The target was a membrane protein from Rhodospirillales, possibly a single domain of it.

Target sequence: MQWTWDDTKDRRNRAKHGLPLSMGEVGLNDPLAISVPDPHPDGDRWISICAVGGRTVVVVHTWPDDGDREEAVGRIISVRPATSHERKRYEDGG

Starting minibinder sequence: SKLKERLEIIKEMGEILIEEAKKGPEKTFTLILEKGNHLYILKLRRRKDGSYYFIVQYIELKPQ

Predicted complex (target, then binder):
Amino acid sequence: MQWTWDDTKDRRNRAKHGLPLSMGEVGLNDPLAISVPDPHPDGDRWISICAVGGRTVVVVHTWPDDGDREEAVGRIISVRPATSHERKRYEDGG
Amino acid sequence: SKLKERLEIIKEMGEILIEEAKKGPEKTFTLILEKGNHLYILKLRRRKDGSYYFIVQYIELKPQ
């Protein structure tokens, strides 16, 4: 599964949260990530709590629902550190 | 632990999908399990070269 993102949003995310959007790609490969729908006018957005190298992050993203010809591609919209509450949700399984 | 249990469920679902993929030519195989307040969705997809990859979704259904 492949991920893409907007370079402008990556710059904004780094400025705002100190994290690159590419970290979301690592987090979304976590098979233990917990995903919750995040309704949005532009389509199906999701919020996923993920582990990355001993840290927990929250990723806003889409899923690759279309079944692309080559591989499914999702879009990463934002990445931020998880709160302690969100980390506990991840560890407890929700 | 709860994380260990979830990983075991995912591993078992993945093994099922691999066995199903051996039986037919389909490009995508999907398995869905609902357990408690959570939904596990695993998809196995074939690449053009015949290799596979998984998409794993673990979704929390909101309690009311």

All structures and outcomes below are computational predictions, and none has been confirmed by experiment.

The first mutant carried Y58I, in the binder's third strand, and the modelled interface improved greatly. Tyr58 had rested against target Ile34 and hydrogen-bonded to the backbone of target Gly93. Isoleucine gave up that bond but reached both Leu32 and Ile34 of the target, while keeping the backbone pairing with its Ser35. A compact, branched side chain probably suited this hydrophobic patch better than a long phenolic one. Binder Pro63 also settled against target Val36, and this mutant became the parent.

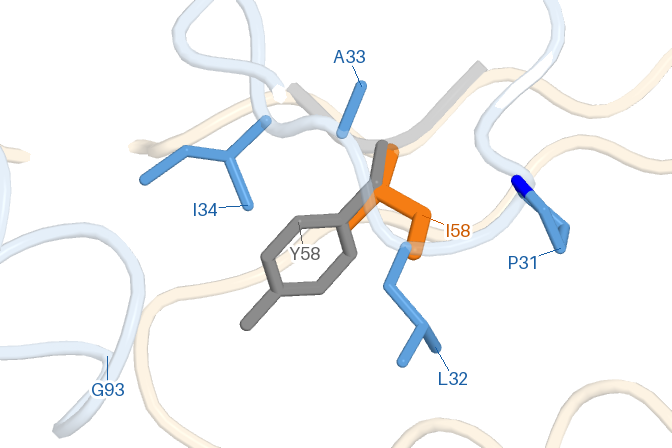
Y58I beside target Leu32, Ile34 and Gly93, with the old side chain in gray, the new one in orange and target residues in blue. Dashes in these pictures mark polar contacts in a single prediction; the discussion ignores those that don't recur across predictions.

K48E, in a loop, was combined with Y53P, in the third strand, and the mutant ranked far worse. It could not be placed reliably on the target. In the parent, binder Lys48 and Tyr53 both engaged target Glu70. A glutamate might repel that residue, and a proline might disrupt the strand, but the effects could not be separated.

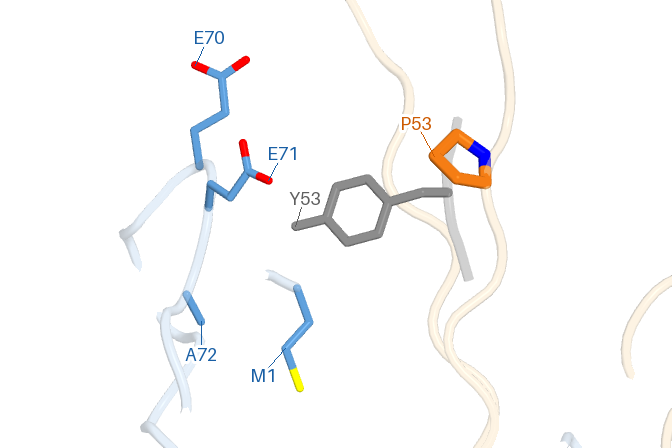
Y53P with target Met1, Glu70, Glu71 and Ala72.

With L3S, in the first helix, computed binding dropped sharply. Binder Leu3 had nestled among target Leu32, Tyr90 and Glu91, whereas serine only grazed Leu32 and Glu91. A small polar group presumably left this largely hydrophobic site unfilled.

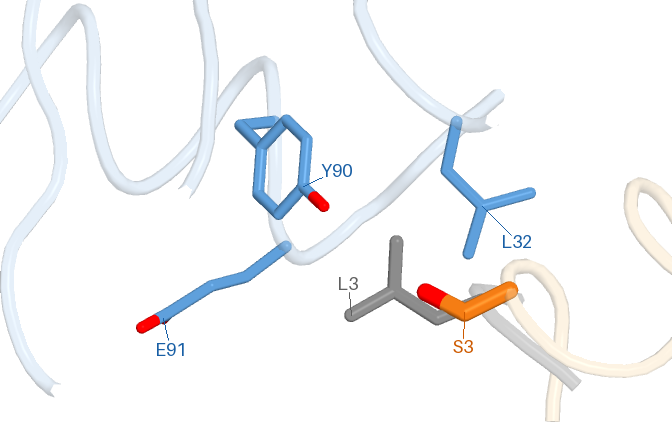
L3S among target Leu32, Tyr90 and Glu91.

Pairing I59M in the third strand with P63E in the tail weakened the modelled interaction. Methionine kept the contact Ile59 had made with target Trp46 and added target Pro37, but glutamate found no stable partner where Pro63 had met target Val36. Binder Arg45 also lost its bonds to target Asp66 and Arg69. Either edit could have been responsible.

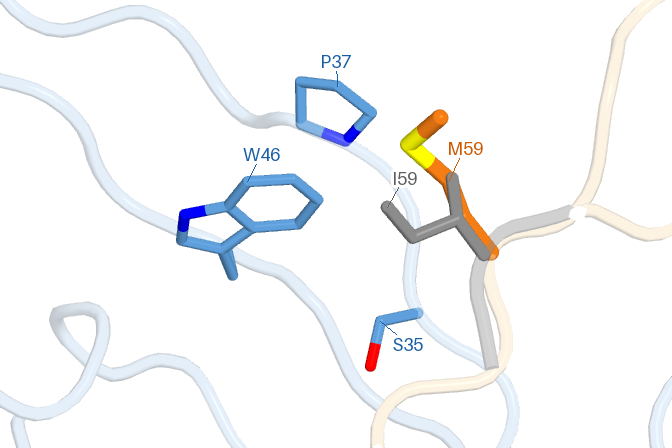
I59M near target Ser35, Pro37 and Trp46.

Y53E and E60Y, both in the third strand, were together predicted to destabilize the complex. Position 53 traded a hydrogen bond to the backbone of target Glu70 for one to target Met1. Binder Tyr60 still paired with target Ser35 and leaned on the target's Val36 and Gly94, but it could not form the salt bridge Glu60 had made with target Arg89. The new contacts apparently did not repay the losses.

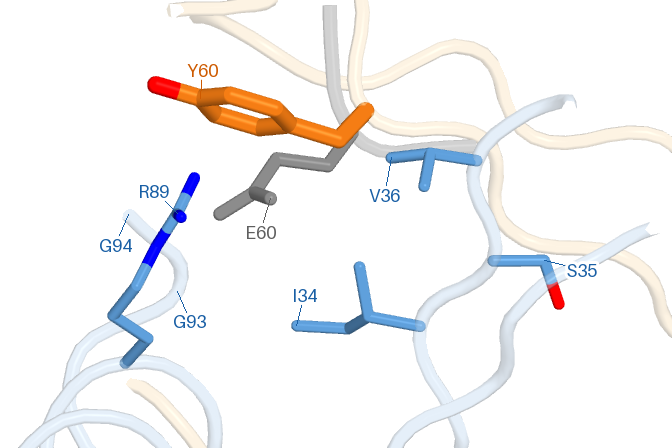
E60Y with target Ser35, Val36, Arg89 and Gly94.

The modelled interface deteriorated when I59S was joined by Q64H at the binder's C-terminus. Serine lost the hydrophobic contact with target Trp46, and neighboring binder Glu60 lost its backbone pairing with target Ser35, suggesting a loosened strand. His64 made no lasting contact, though Gln64 had only brushed target His85 and Arg89. The serine was the likelier cause, but it was not tested alone.

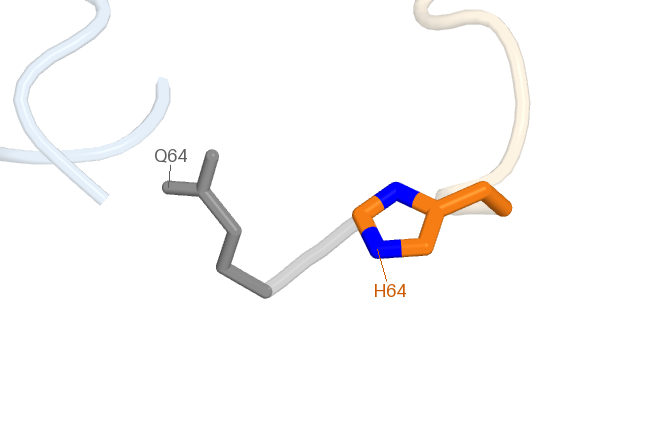
Q64H, with the old binder laid onto the new pose and no target residue close enough to be drawn.

A mutant with L3M in the first helix and V56Y in the third strand ranked worse. Binder Met3 retained target Tyr90 and Glu91 but let go of target Leu32, perhaps because an unbranched chain filled the site differently. Binder Tyr56 touched target Pro31 just as valine had, so its extra bulk brought no new partner. Neither edit's share was clear.

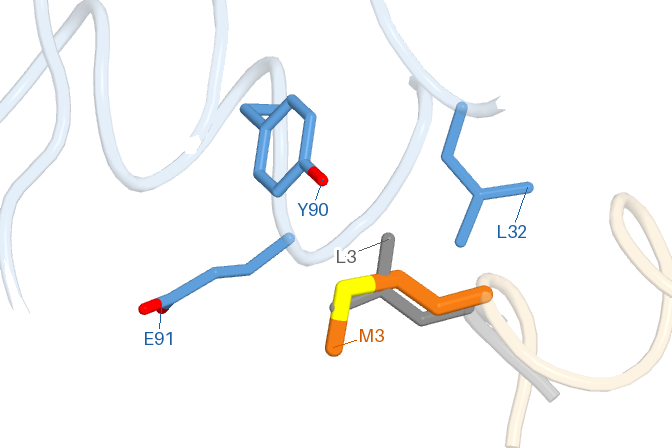
L3M beside target Leu32, Tyr90 and Glu91.

L3A on its own lowered computed binding. Like serine, alanine lost target Tyr90 and only skimmed the target's Leu32 and Glu91. Its smaller penalty suggested that a nonpolar stub was tolerated better than a hydroxyl, although the site still seemed to need leucine's size and shape.

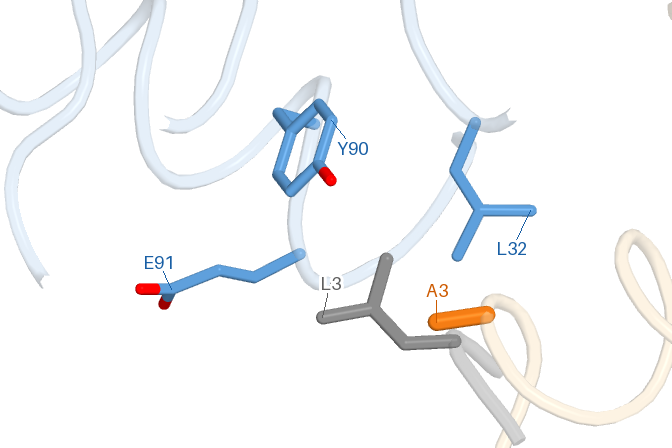
L3A facing target Leu32, Tyr90 and Glu91.

I55V, in the third strand, left the ranking essentially unchanged. The shorter side chain lost its contact with target Met1, while binder Lys43 gained a salt bridge to target Asp66. The changes may have offset each other, or both may have mattered little. The parent was retained.

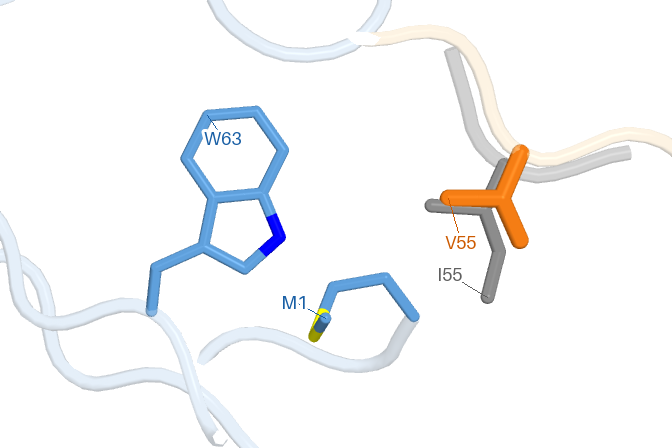
I55V near target Met1 and Trp63.

After H38I, in the second strand, the modelled interface deteriorated severely, and no dependable binding mode emerged. Binder His38 had lain against target Gly93. Glycine exposes its backbone to flat rings, and a β-branched side chain may have fitted poorly there, though no reliable structure was available to show it.

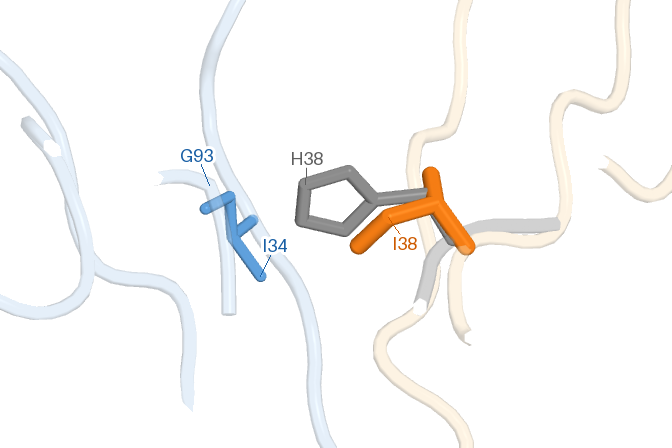
H38I with target Ile34 and Gly93.

The third-strand edit E60Q made the modelled interaction weaker. Glutamine preserved the backbone pairing with target Ser35 and touched target Ile34, but the salt bridge to target Arg89 disappeared. Because the two side chains are almost the same size, this pointed to the negative charge itself as valuable, in agreement with the mutant containing E60Y.

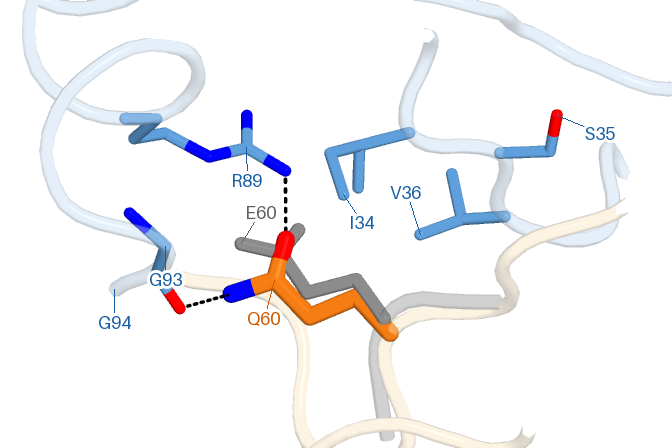
E60Q near target Ile34, Ser35 and Arg89.

V56I in the third strand, together with K62N in the tail, raised computed binding. The edited residues did little to explain why. Valine had sat against target Pro31, isoleucine only brushed the target's Pro31 and Trp63, and position 62 had no consistent partner before or after. Binder Gln64 did gain a hydrogen bond through its backbone to target His85, so the tail may have settled better. Both edits passed into the new parent.

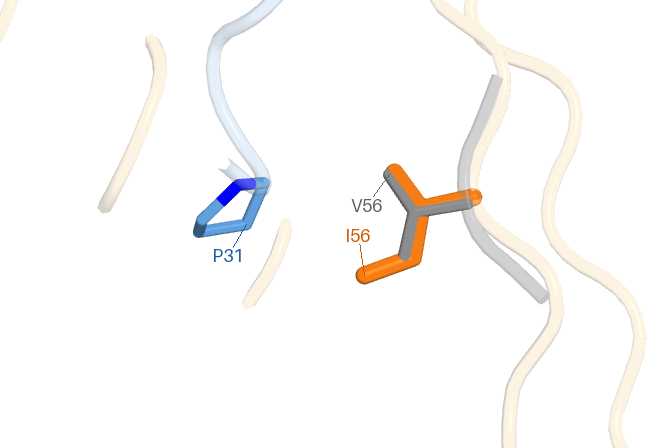
V56I next to target Pro31.

Combining R6K in the first helix with Y53H in the third strand was predicted to destabilize the complex greatly. Binder Arg6 had hydrogen-bonded to the backbones of target Leu32 and Tyr90, a bridging role that suits its broad guanidinium group. Lysine merely lay against target Gly93. Binder His53 also lost the tyrosine's contacts with target Glu70 and Glu71, so both edits may have contributed.

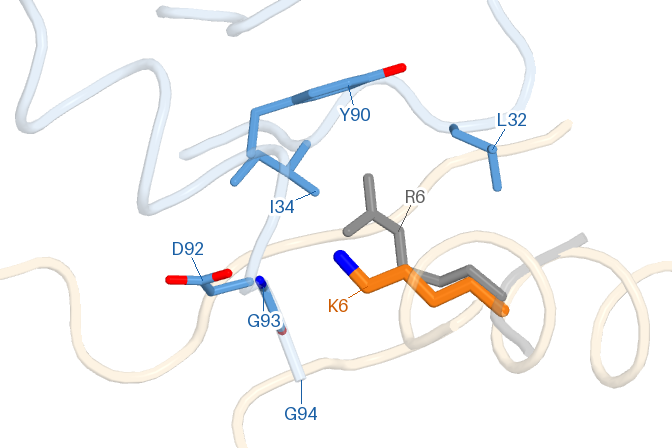
R6K with target Leu32, Tyr90 and Gly93.

R6K was next paired with the loop edit K27R, and this mutant ranked far worse too. Binder Lys6 touched target Leu32 and bonded to the backbone of target Gly93, but did not reproduce the arginine's bridge. Binder Leu3 slipped off target Tyr90, and binder Ile58 off target Ile34. At position 27, a faint contact became a hydrogen bond to the backbone of target Arg69. As the shared edit, R6K was the natural suspect in both mutants, although it was never isolated.

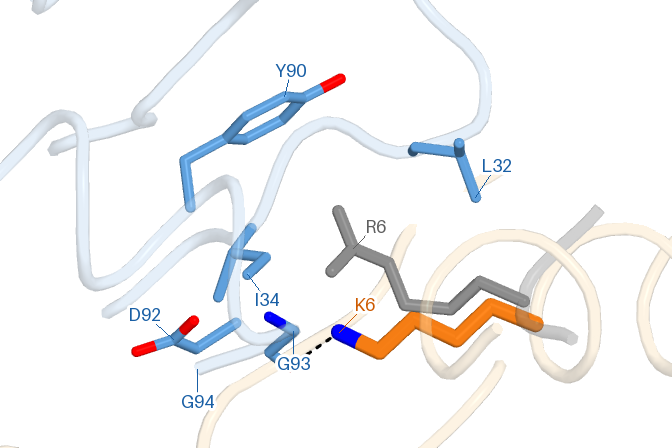
R6K, from the mutant also carrying K27R, near target Leu32, Tyr90 and Gly93.

Computed binding went down with I56P in the third strand and P63A in the tail. Binder Pro56 met target Pro31 more fully than isoleucine had, but proline lacks an amide hydrogen and may have distorted the strand, since binder Ile58 lost target Ile34. Binder Ala63 gave up the contact with target Val36 and only grazed target Arg89. The cost could not be assigned to one edit.

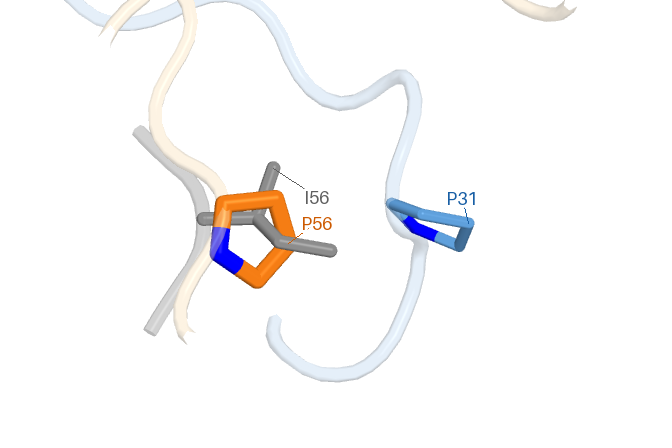
I56P beside target Pro31.

H38Y in the second strand and the reversion I58Y in the third made the modelled interaction far weaker, leaving no trustworthy placement. In the parent, binder His38 had lightly touched target Ile34 and Asp92, while binder Ile58 covered the target's Leu32 and Ile34. The reversion undid an earlier gain, and two tyrosines may also have crowded the same patch. This said little about Tyr38 alone.

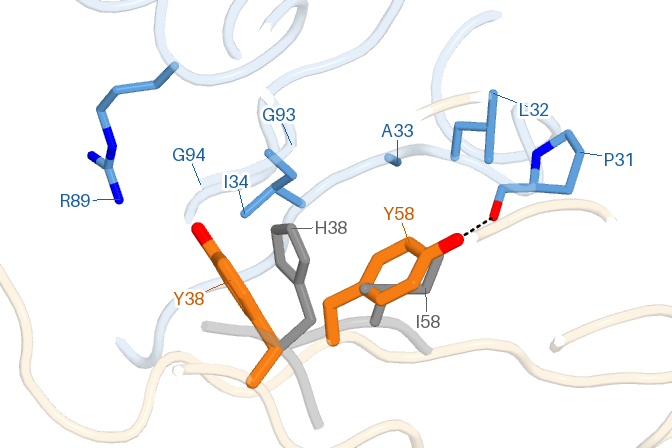
H38Y and I58Y around target Leu32, Ile34, Arg89 and Gly93.

With H38F alone, the modelled interface improved. Where histidine had made only glancing contacts, phenylalanine lay against target Ile34 and Gly93. A flat, nonpolar ring plausibly covered both the aliphatic side chain and the exposed backbone, which would also fit the poor result with isoleucine. This mutant became the parent.

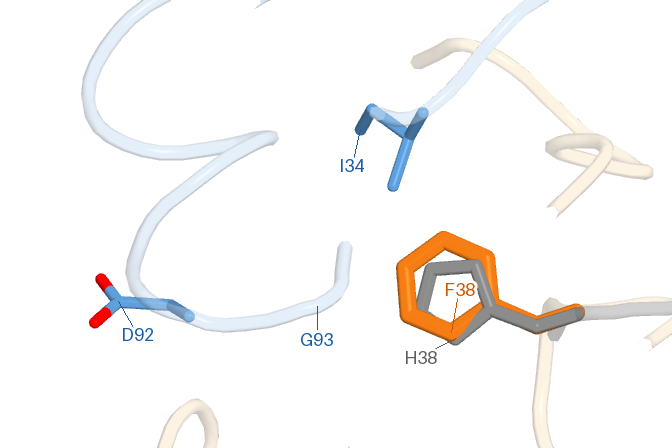
H38F with target Ile34, Asp92 and Gly93.

Q57K, in the third strand, made no appreciable difference to computed binding. Lysine lay against target Trp63 as glutamine had, suggesting that the contact depended on the methylene stretch they share. Binder Arg47 gained contact with target Glu70 while binder Ile55 lost target Trp63, and the edit was not kept.

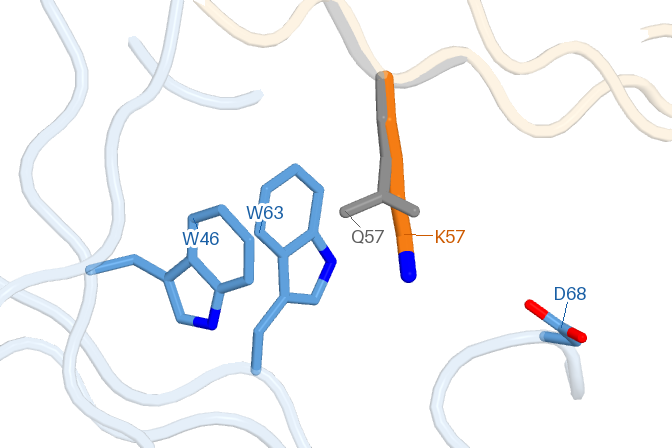
Q57K near target Trp46, Trp63 and Asp68.

I10E in the first helix, combined with K43P in the second strand, ranked far worse. The mutant had no credible position on the target. Binder Ile10 had lightly touched target Pro31 and Leu32, and binder Lys43 had formed a salt bridge with target Asp68. A charge beside hydrophobic residues, the lost salt bridge or a proline within the sheet could each have been responsible.

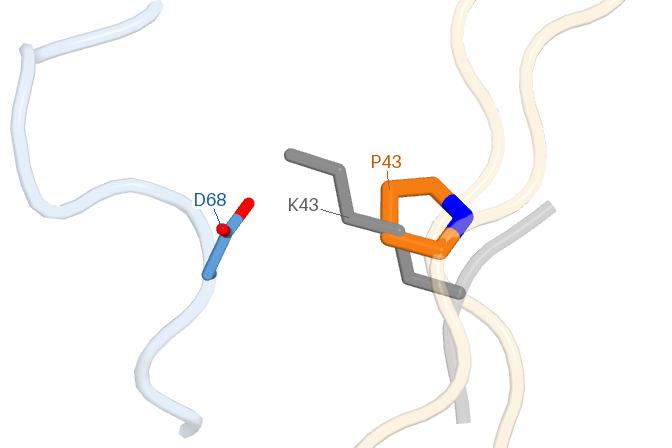
K43P beside target Asp68, with the mutant laid onto the parent's pose.

The best design was therefore the H38F mutant, which also carried Y58I, V56I and K62N. It ranked far better than the start, and its interface was predicted with confidence.

Final sequence: SKLKERLEIIKEMGEILIEEAKKGPEKTFTLILEKGNFLYILKLRRRKDGSYYFIIQIIELNPQ

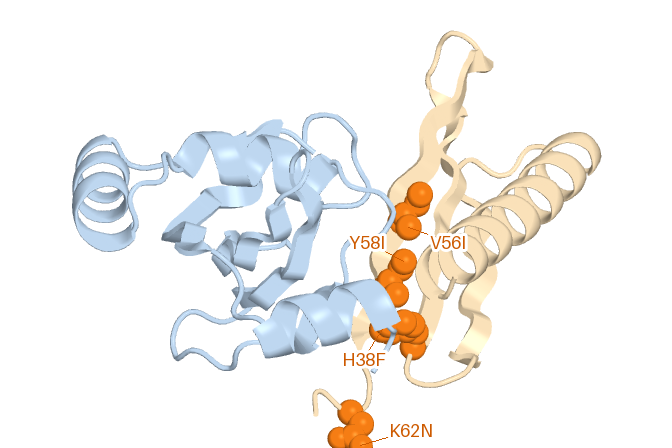
The final complex, with the target in pale blue, the binder in pale orange and side chains that differ from the start as orange spheres.

Overall, the predictions favored a binder that paired its third strand with target Ser35 through positions 58 and 60 and covered the target's Leu32 and Ile34 with well-fitted hydrophobic groups. Single edits gave the firmest support: isoleucine at binder position 58, phenylalanine at 38, leucine at 3 against target Leu32 and Tyr90, and glutamate at 60 opposite target Arg89.

Paired edits gave more tentative support for binder Arg6 bridging the backbones of target Leu32 and Tyr90, Ile59 on target Trp46, and Pro63 on target Val36. The same held for binder Lys43 and Tyr53 at the target's acidic loop around Asp68 and Glu70. Binder positions 55 and 57 tolerated the modest changes tried.

The predictions argued against a small residue at binder position 3, isoleucine at 38, tyrosine at 58 and loss of the charge at 60. Less certainly, they also disfavored lysine at 6, prolines within the strands and added negative charge facing the target's acidic loop.